Substitutions in an antibody Fv against a bacterial nuclease domain protein

The target was a bacterial Phage-Barnase-EndoU-ColicinE5/D-RelE like nuclease 2 domain-containing protein.

Target sequence: MDTVISVDGVPIRLTEERWFHIVENLDDMAGHYDDVLETVADPDLVLPGYRGSLIAVRNYGRKRYLFAIYRQVSCDDGFVITAYFDSKINRKRAIWKKT

Starting Fv, numbered sequentially along each chain: VH: QVQLQESGPGLVKPSETLSLTCTVSGGSISSSNYYWGWIRQPPGKGLEWIGSINYRGLTDYNPSLKSRVTISVDTSKNQFSLKMNSMTAADTAVYYCARTPEYSEDSSSPYAGNAFDYWGQGTLVTVSS VL: QSALTQPPSVSGAPGQRVAISCTGSSAQIGKGTEVHWYQQLPRTAPKLLIYGNSNRPSGVPDRFSGSQSGTSASLVITGLQPEDEADYFCQSLDLILQSGVFGTGTKVTVL

Predicted structure:
Amino acid sequence: MDTVISVDGVPIRLTEERWFHIVENLDDMAGHYDDVLETVADPDLVLPGYRGSLIAVRNYGRKRYLFAIYRQVSCDDGFVITAYFDSKINRKRAIWKKT
Amino acid sequence: QVQLQESGPGLVKPSETLSLTCTVSGGSISSSNYYWGWIRQPPGKGLEWIGSINYRGLTDYNPSLKSRVTISVDTSKNQFSLKMNSMTAADTAVYYCARTPEYSEDSSSPYAGNAFDYWGQGTLVTVSS
Amino acid sequence: QSALTQPPSVSGAPGQRVAISCTGSSAQIGKGTEVHWYQQLPRTAPKLLIYGNSNRPSGVPDRFSGSQSGTSASLVITGLQPEDEADYFCQSLDLILQSGVFGTGTKVTVL
Repeated sequence: MDTVISVDGVPIRLTEERWFHIVENLDDMAGHYDDVLETVADPDLVLPGYRGSLIAVRNYGRKRYLFAIYRQVSCDDGFVITAYFDSKINRKRAIWKKT
Repeated sequence: QVQLQESGPGLVKPSETLSLTCTVSGGSISSSNYYWGWIRQPPGKGLEWIGSINYRGLTDYNPSLKSRVTISVDTSKNQFSLKMNSMTAADTAVYYCARTPEYSEDSSSPYAGNAFDYWGQGTLVTVSS
Repeated sequence: QSALTQPPSVSGAPGQRVAISCTGSSAQIGKGTEVHWYQQLPRTAPKLLIYGNSNRPSGVPDRFSGSQSGTSASLVITGLQPEDEADYFCQSLDLILQSGVFGTGTKVTVL
């Protein structure tokens, strides 16, 4: 289990169980564990998600964006829900952007 | 056992606002374990998710309906409500309230809480002049 | 909103196997979201039949099973019974819209 700090200063955990679930369901996520952590810690932008989740997005080239979905449970704790690659991004919904 | 019951007018005039209430019994709407949702079904047609709310008032809405929908919660009455503005004949449907669990990191699927495990019996709303 | 795609109808004789497909975009199925299934008997509210792709709630017979692969999910009914004649809906979360989405529905007819 590894922990990174979100753009809001909240520690976000990526558990081994959660990572196994991600790669079990998403073949193209294998080998991208550190990229998920990097995306949460240093995204290009953050979108609002379902039920108050947050979506950290980072450009990995060739219109390949990594979306890391996480939840902040408190100011001191959070966890990664899932992650995936996609080529489409709605920048207008961003609630945070890297300057 | 949790039970949900829709109440409100069965007839709404065009351009007016629908107001429905769901009363929860056998459980508490103040629980952090659940979201409370509205779904509708036009006669002979499929299901359409409208939106959901939790005990803190955090809402999610179907983007196609968001501009005219407000969902609210009243924890003191153990109720949550739907308001939908500018009703038209296309809004004639059976309206259901339903419960969906909140997800947690301990579950094998953090999106398992999207499933509606308890439903009200539904109430028909007809939009007619 | 884009509904998940289901066949309008499927049919089978009692005791037979029927399968209902549920197909979506990659943002709807296949990126870690899960598919749920509902049975709606005539003139009744929907009832949760399968959740989390393959889990049966208490009281649902084991002749109902669910699976997910790629951008599709499947509900299989084995040993088809007359009481299985109903409408069946799949449901997922659309990750782009961040919104719940239902399938178009499938009527199962028992011949």

Nothing was measured experimentally; all structures and effects on binding were predicted by computation.

The first candidate combined Y to P at VH position 35, G to M at VH position 113 and L to V at VL position 97. Computed binding went down. VH Y35 had rested against target R51, the backbone of VH G113 had hydrogen-bonded to the same arginine, and VL L97 had grazed target R93. The variant could not be placed reliably, and no single substitution could be blamed.

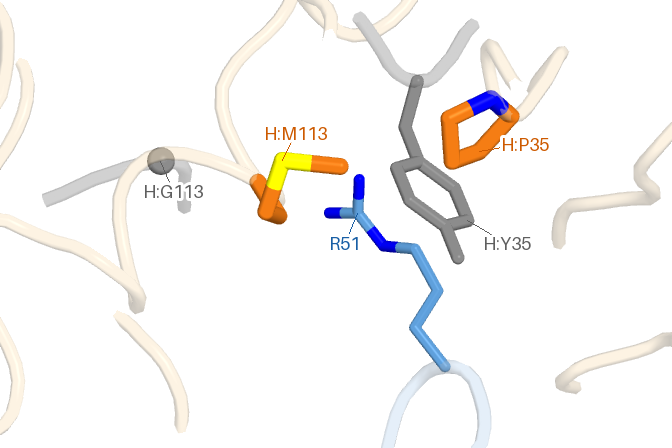
VH G to M at 113 and Y to P at 35 near target R51, with old side chains gray, new ones orange and target residues blue. The close-ups each come from a single predicted structure, whose polar contacts are dashed; only those that persist from model to model count as bonds in the text.

With I to K at VL position 96, predicted affinity rose. The isoleucine had only brushed target D86 and R93, whereas the lysine lay against target Y84 and D86 and formed a salt bridge with the aspartate. VL K31 also gained a salt bridge to target D28, although VH E102 lost those to target R51 and R71. A long, positive side chain seemed to suit this acidic spot, and the candidate became the best design so far.

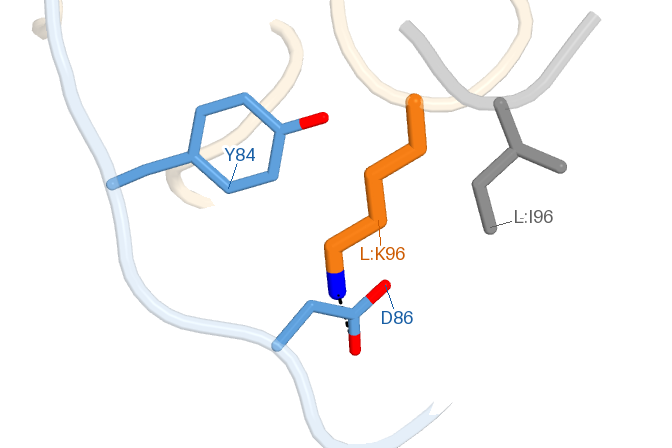
VL I to K at 96, with target Y84 and D86.

G to S at VL position 30 came out far behind in the prediction. The glycine had lightly touched target H21, N25 and L26, and the serine grazed only N25. The larger change was next door, where VL K31 lost its contacts with target L26, D28 and T82. The loop may have needed glycine's small size or backbone freedom to position that lysine.

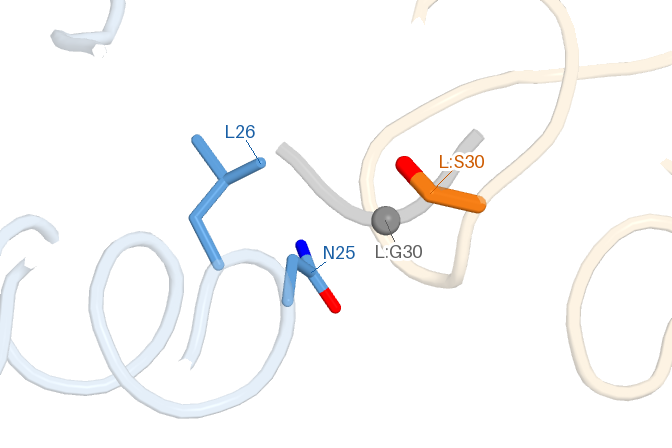
VL G to S at 30, with target N25 and L26.

L to D at VL position 95 sent computed binding sharply down. The leucine had nestled against target I69, T82 and Y84, and the aspartate variant had no dependable bound structure. A carboxylate on this largely nonpolar patch would probably shed water with little in return.

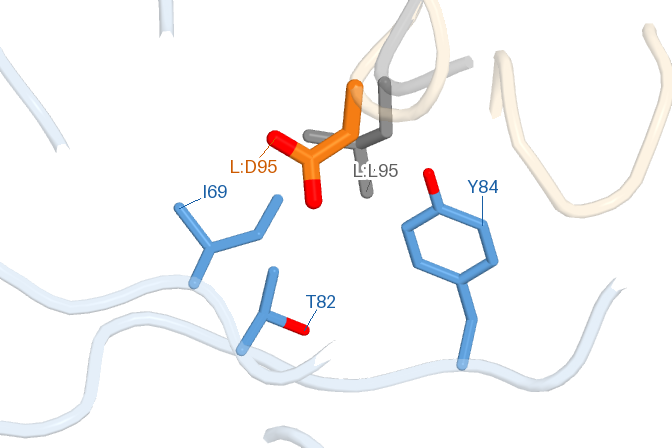
VL L to D at 95, overlaid on the earlier pose, with target I69, T82 and Y84.

The next candidate carried P to S at VH position 110, K to P at VL position 31 and G to D at VL position 100. Predicted affinity fell. VH P110 had packed against target R18, F79 and I81, while serine scarcely reached R18. VL P31 touched target I22, N25 and L26 but lacked the lysine's bonds to target D28 and T82. VL D100 added a hydrogen bond to target Y50, apparently too little to offset the losses.

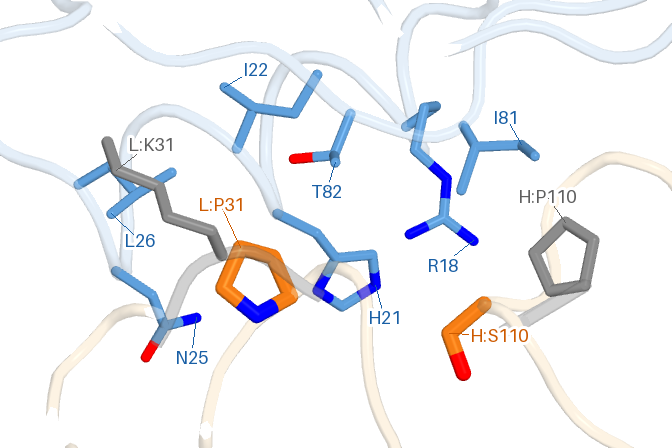
VL K to P at 31 and VH P to S at 110, with target residues including R18, I22, N25, L26 and I81.

Y to S at VH position 35 left computed binding about level. The ring's packing against target R51 gave way to a serine hydrogen bond. The Fv shifted, gaining hydrogen bonds to the backbone of target V73 and losing contacts with target R18 and L26. Gains and losses seemed to cancel, and tyrosine was retained.

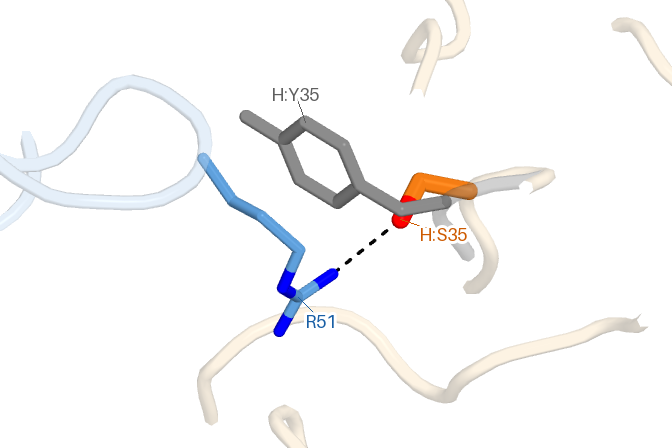
VH Y to S at 35 beside target R51, with the old binder overlaid on the new pose.

After L to F at VH position 58, predicted affinity fell steeply. The ring kept leucine's contact with target R51 and also reached G52, but VL lost contacts with target N25, L26 and D28. Extra bulk on the VH side may have disturbed the seating of VL.

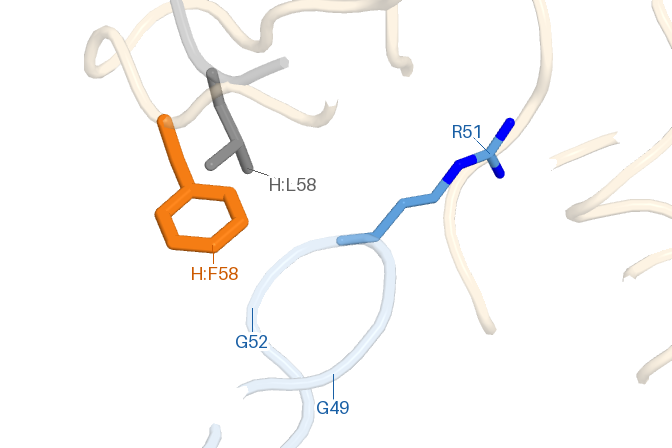
VH L to F at 58, with target G49, R51 and G52.

Three VL substitutions came together, L to K at position 93, L to S at position 95 and K to H at position 96, and the candidate came out far behind in the prediction. The original residues had packed against target Y50, I69, T82 and Y84 and supplied the salt bridge to target D86. No reliable complex emerged. Removing nonpolar surface and charge pairing at once was a plausible cause, though their shares could not be separated.

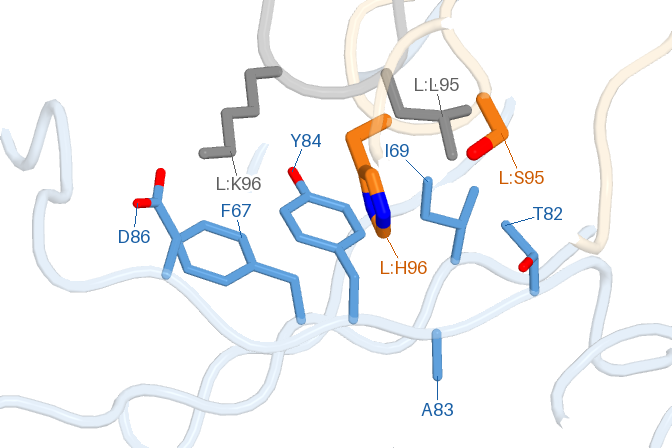
VL L to S at 95 and K to H at 96, overlaid on the earlier pose, with target residues including I69, T82, Y84 and D86.

With T to Y at VH position 100, predicted affinity held roughly steady. Threonine had hardly touched target R51, while tyrosine packed against it and hydrogen-bonded to target Y50. The contacts did not explain why this brought no benefit, and the substitution was not kept.

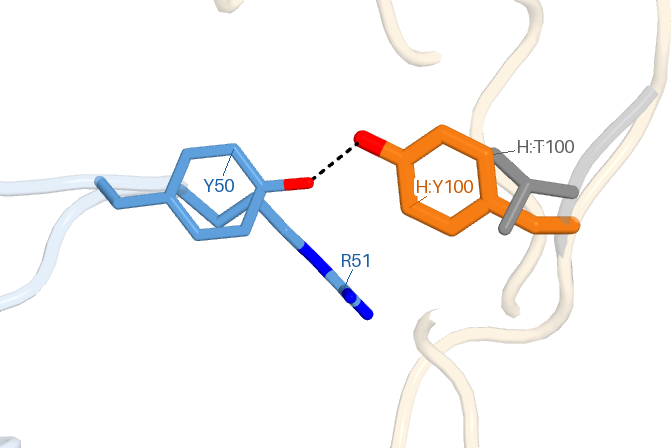
VH T to Y at 100, with target Y50 and R51.

Y to R at VH position 111 brought computed binding down. Tyrosine had lain against target Y50 and I81; arginine instead paired with target E17. The pose shifted, and backbone hydrogen bonds to target R18 and R51 disappeared, as did the bridge from VL K31 to target D28. The new ion pair apparently did not repay the rearrangement.

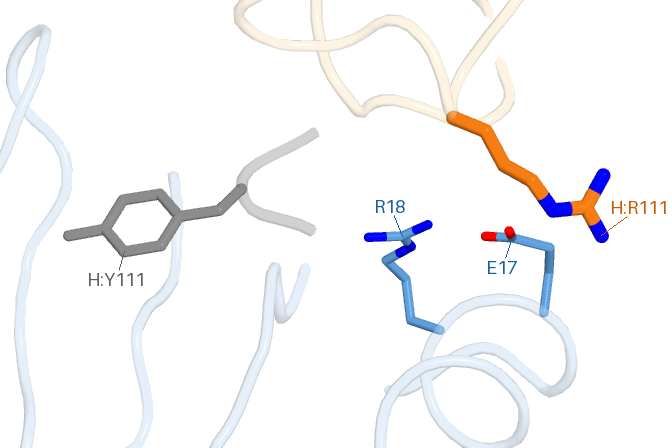
VH Y to R at 111 near target E17 and R18, with the old binder overlaid on the new pose.

L to Y at VH position 58 came out behind in the prediction. Like phenylalanine, tyrosine extended the packing from target R51 to G52 and cost VL contacts with target N25, L26 and D28. It also hydrogen-bonded to the backbone of target G49 and G52, which may explain why this ring was the less damaging.

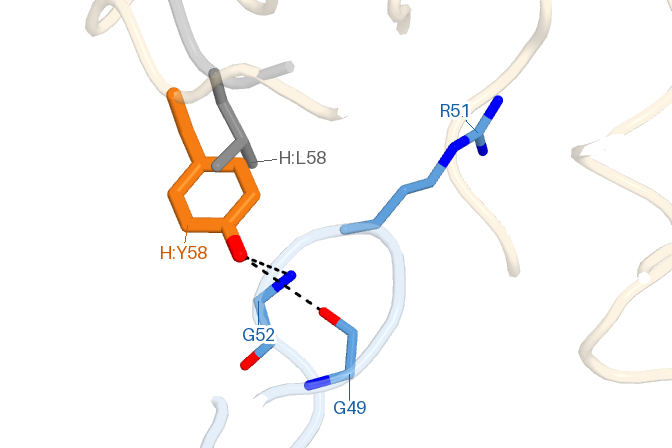
VH L to Y at 58, with target G49, R51 and G52.

After L to F at VL position 93, computed binding went up. Both residues packed against target Y50, and VL Q98 gave up its own packing on that tyrosine. No new partner accounted for the gain, but the broader aromatic surface may have fitted the target ring better. This candidate, carrying VL F93 and K96, became the best design so far.

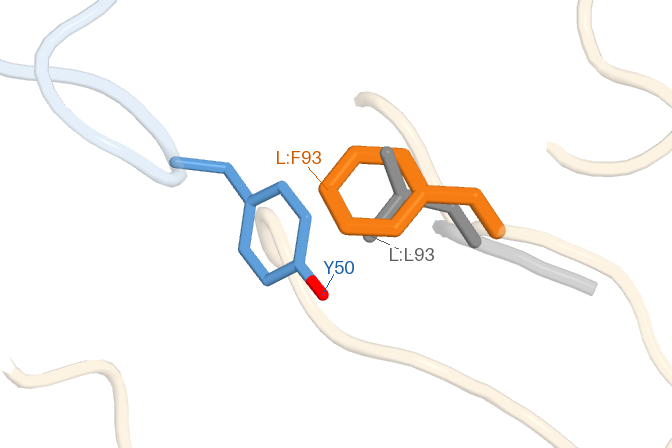
VL L to F at 93, with target Y50.

With K to L at VL position 31, predicted affinity fell. Leucine preserved the contact with target L26 and the backbone hydrogen bond to target T82, and added packing against target Y84. It could not pair with target D28, however, and VH E105 lost its hold on target R13 and F79. Nonpolar contact seemed a poor replacement for the charge.

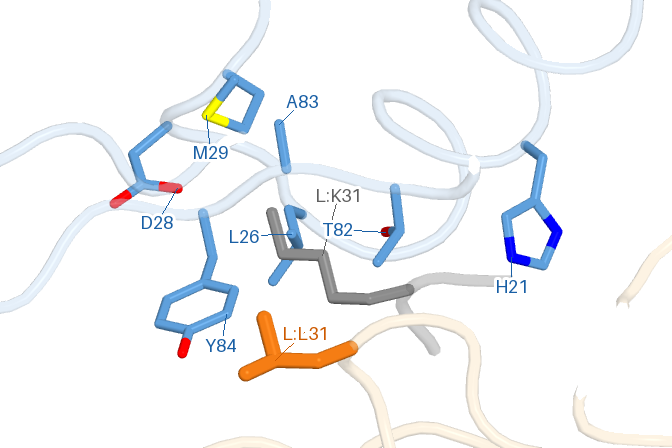
VL K to L at 31, with target residues including L26, D28, T82 and Y84.

Y to E at VH position 103 finished about even in the prediction. Packing against target R71 and F79 was exchanged for a salt bridge to R71, suggesting that either way of engaging the arginine served similarly. Tyrosine stayed.

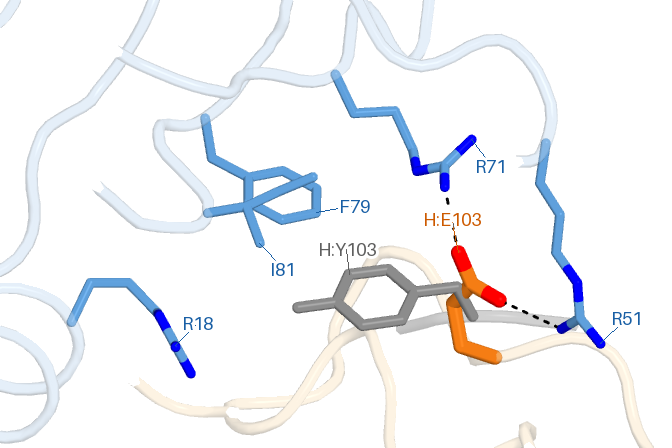
VH Y to E at 103, with target residues including R71 and F79.

Another candidate joined P to Y at VH position 101 with K to H at VL position 96 and Q to Y at VL position 98. Computed binding went far down. VH position 101 kept its backbone hydrogen bond to target R51. VL H96 touched target K88 but made only a hydrogen bond to target D86 in place of the salt bridge. VL Y98 bonded to target Y84 rather than the backbone of target Y50. The pose also shifted, parting VL K31 from target D28 and T82. The VL changes looked the likelier cause, but none was isolated.

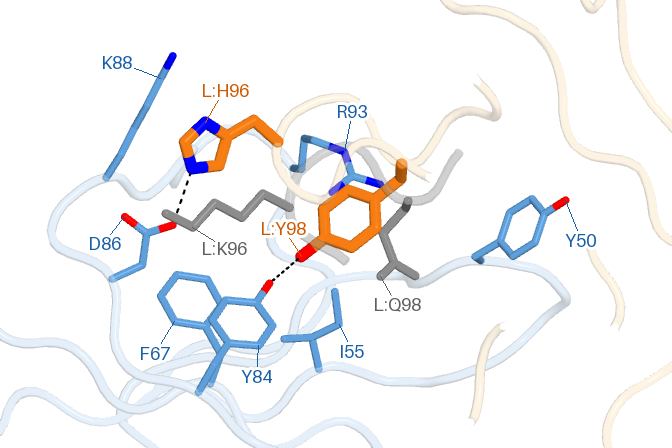
VL Q to Y at 98 and K to H at 96, with target residues including Y50, I55, Y84, D86 and K88.

G to K at VL position 30 made predicted affinity fall sharply. Lysine packed against target N25 and L26, which glycine had only skimmed, yet VL K31 again lost target L26, D28 and T82. A small and a long side chain had now caused the same losses, strengthening the inference that glycine allowed its neighbor to sit in place.

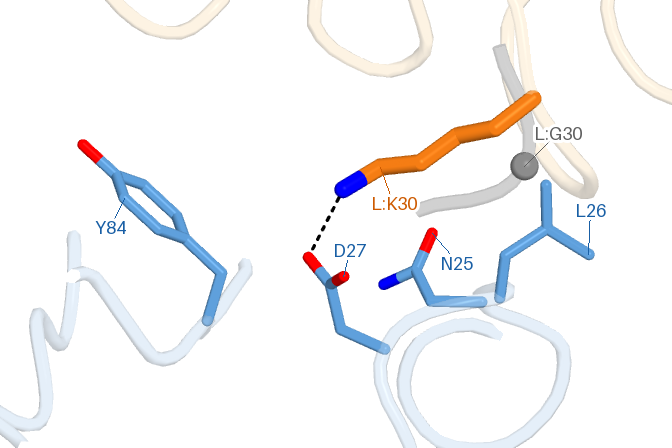
VL G to K at 30, with target N25, L26, D27 and Y84.

The candidate with Q to F at VL position 98 came out far behind in the prediction. Glutamine had fitted against target G49 and I55 while hydrogen-bonding to the backbone of target Y50. With phenylalanine, the placement of the Fv was uncertain. Like the earlier tyrosine, the ring was probably too bulky and unable to reproduce that bond.

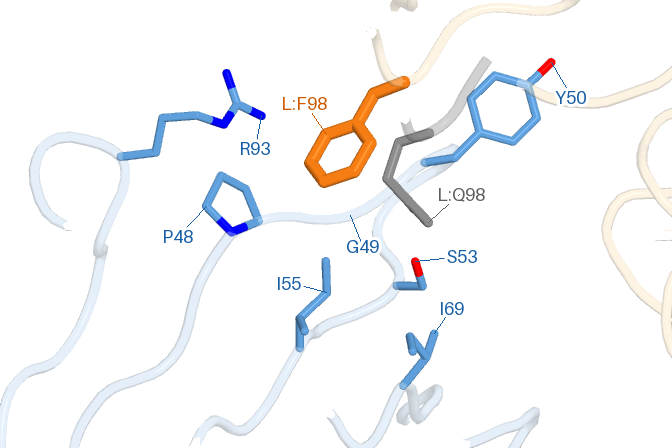
VL Q to F at 98, with target residues including G49, Y50 and I55.

P to A at VH position 110, Y to G at VH position 111 and G to M at VL position 100 were made together, and predicted affinity rose. In the best design so far, none of the old residues had steady target contacts, although the VH pair had made some earlier. Now VH A110 lay against target F79, the backbone of VH G111 hydrogen-bonded to target R71, and VL M100 brushed target Y50. VH S108 gained contact with target H21, while VH G113 lost its bond to target R51. Smaller, more flexible residues may have let the VH loop settle, but credit belonged only to the combination, which was kept.

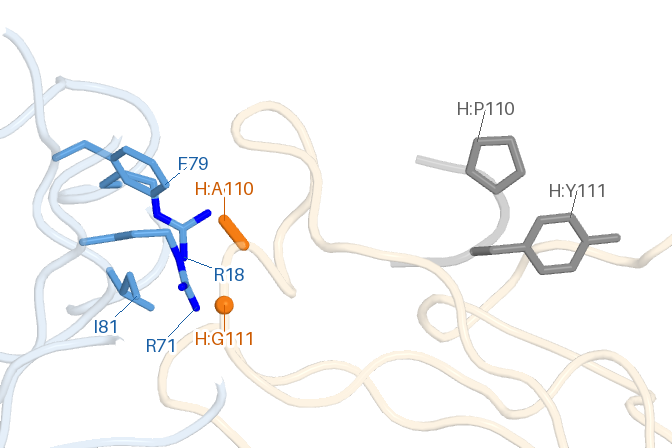
VH P to A at 110 and Y to G at 111 near target R18, R71, F79 and I81, with the old binder overlaid on the new pose.

That candidate was the best overall, far ahead of the starting Fv in the prediction and with a confidently modelled interface. Its substituted residues were VH A110 and G111 and VL F93, K96 and M100.

Final sequence: VH: QVQLQESGPGLVKPSETLSLTCTVSGGSISSSNYYWGWIRQPPGKGLEWIGSINYRGLTDYNPSLKSRVTISVDTSKNQFSLKMNSMTAADTAVYYCARTPEYSEDSSSAGAGNAFDYWGQGTLVTVSS VL: QSALTQPPSVSGAPGQRVAISCTGSSAQIGKGTEVHWYQQLPRTAPKLLIYGNSNRPSGVPDRFSGSQSGTSASLVITGLQPEDEADYFCQSFDLKLQSMVFGTGTKVTVL

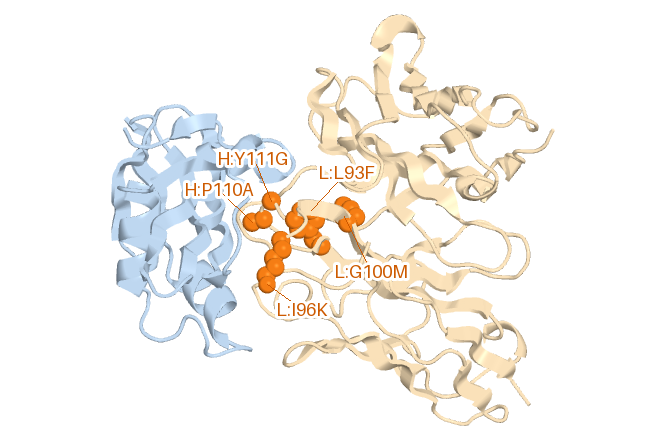
The whole final complex, with the target pale blue, the binder pale orange and side chains that differ from the start as orange spheres.

In VL, the predictions favored lysines at positions 31 and 96, facing target D28 and D86, with glycine at position 30. They also favored phenylalanine at VL 93 against target Y50, leucine at VL 95 on the target patch of I69, T82 and Y84, and glutamine at VL 98 to reach the backbone of target Y50.

In VH, Y35, L58, D60 and the backbone of P101 surrounded target R51, while VH W49 and D60 met target Y50. VH E105 paired with target R13, and the backbone of VH S107 and S108 engaged target R18. Small residues at VH 110 and 111 were favored in combination with methionine at VL 100. VH positions 35, 100 and 103 each tolerated the one alternative tried.

The predictions argued against side chains at VL 30, an acid at VL 95, aromatic rings at VH 58 or VL 98, and arginine at VH 111. More generally, they favored preserving the salt bridge from VL K31 to target D28 over adding local contacts that came at its expense.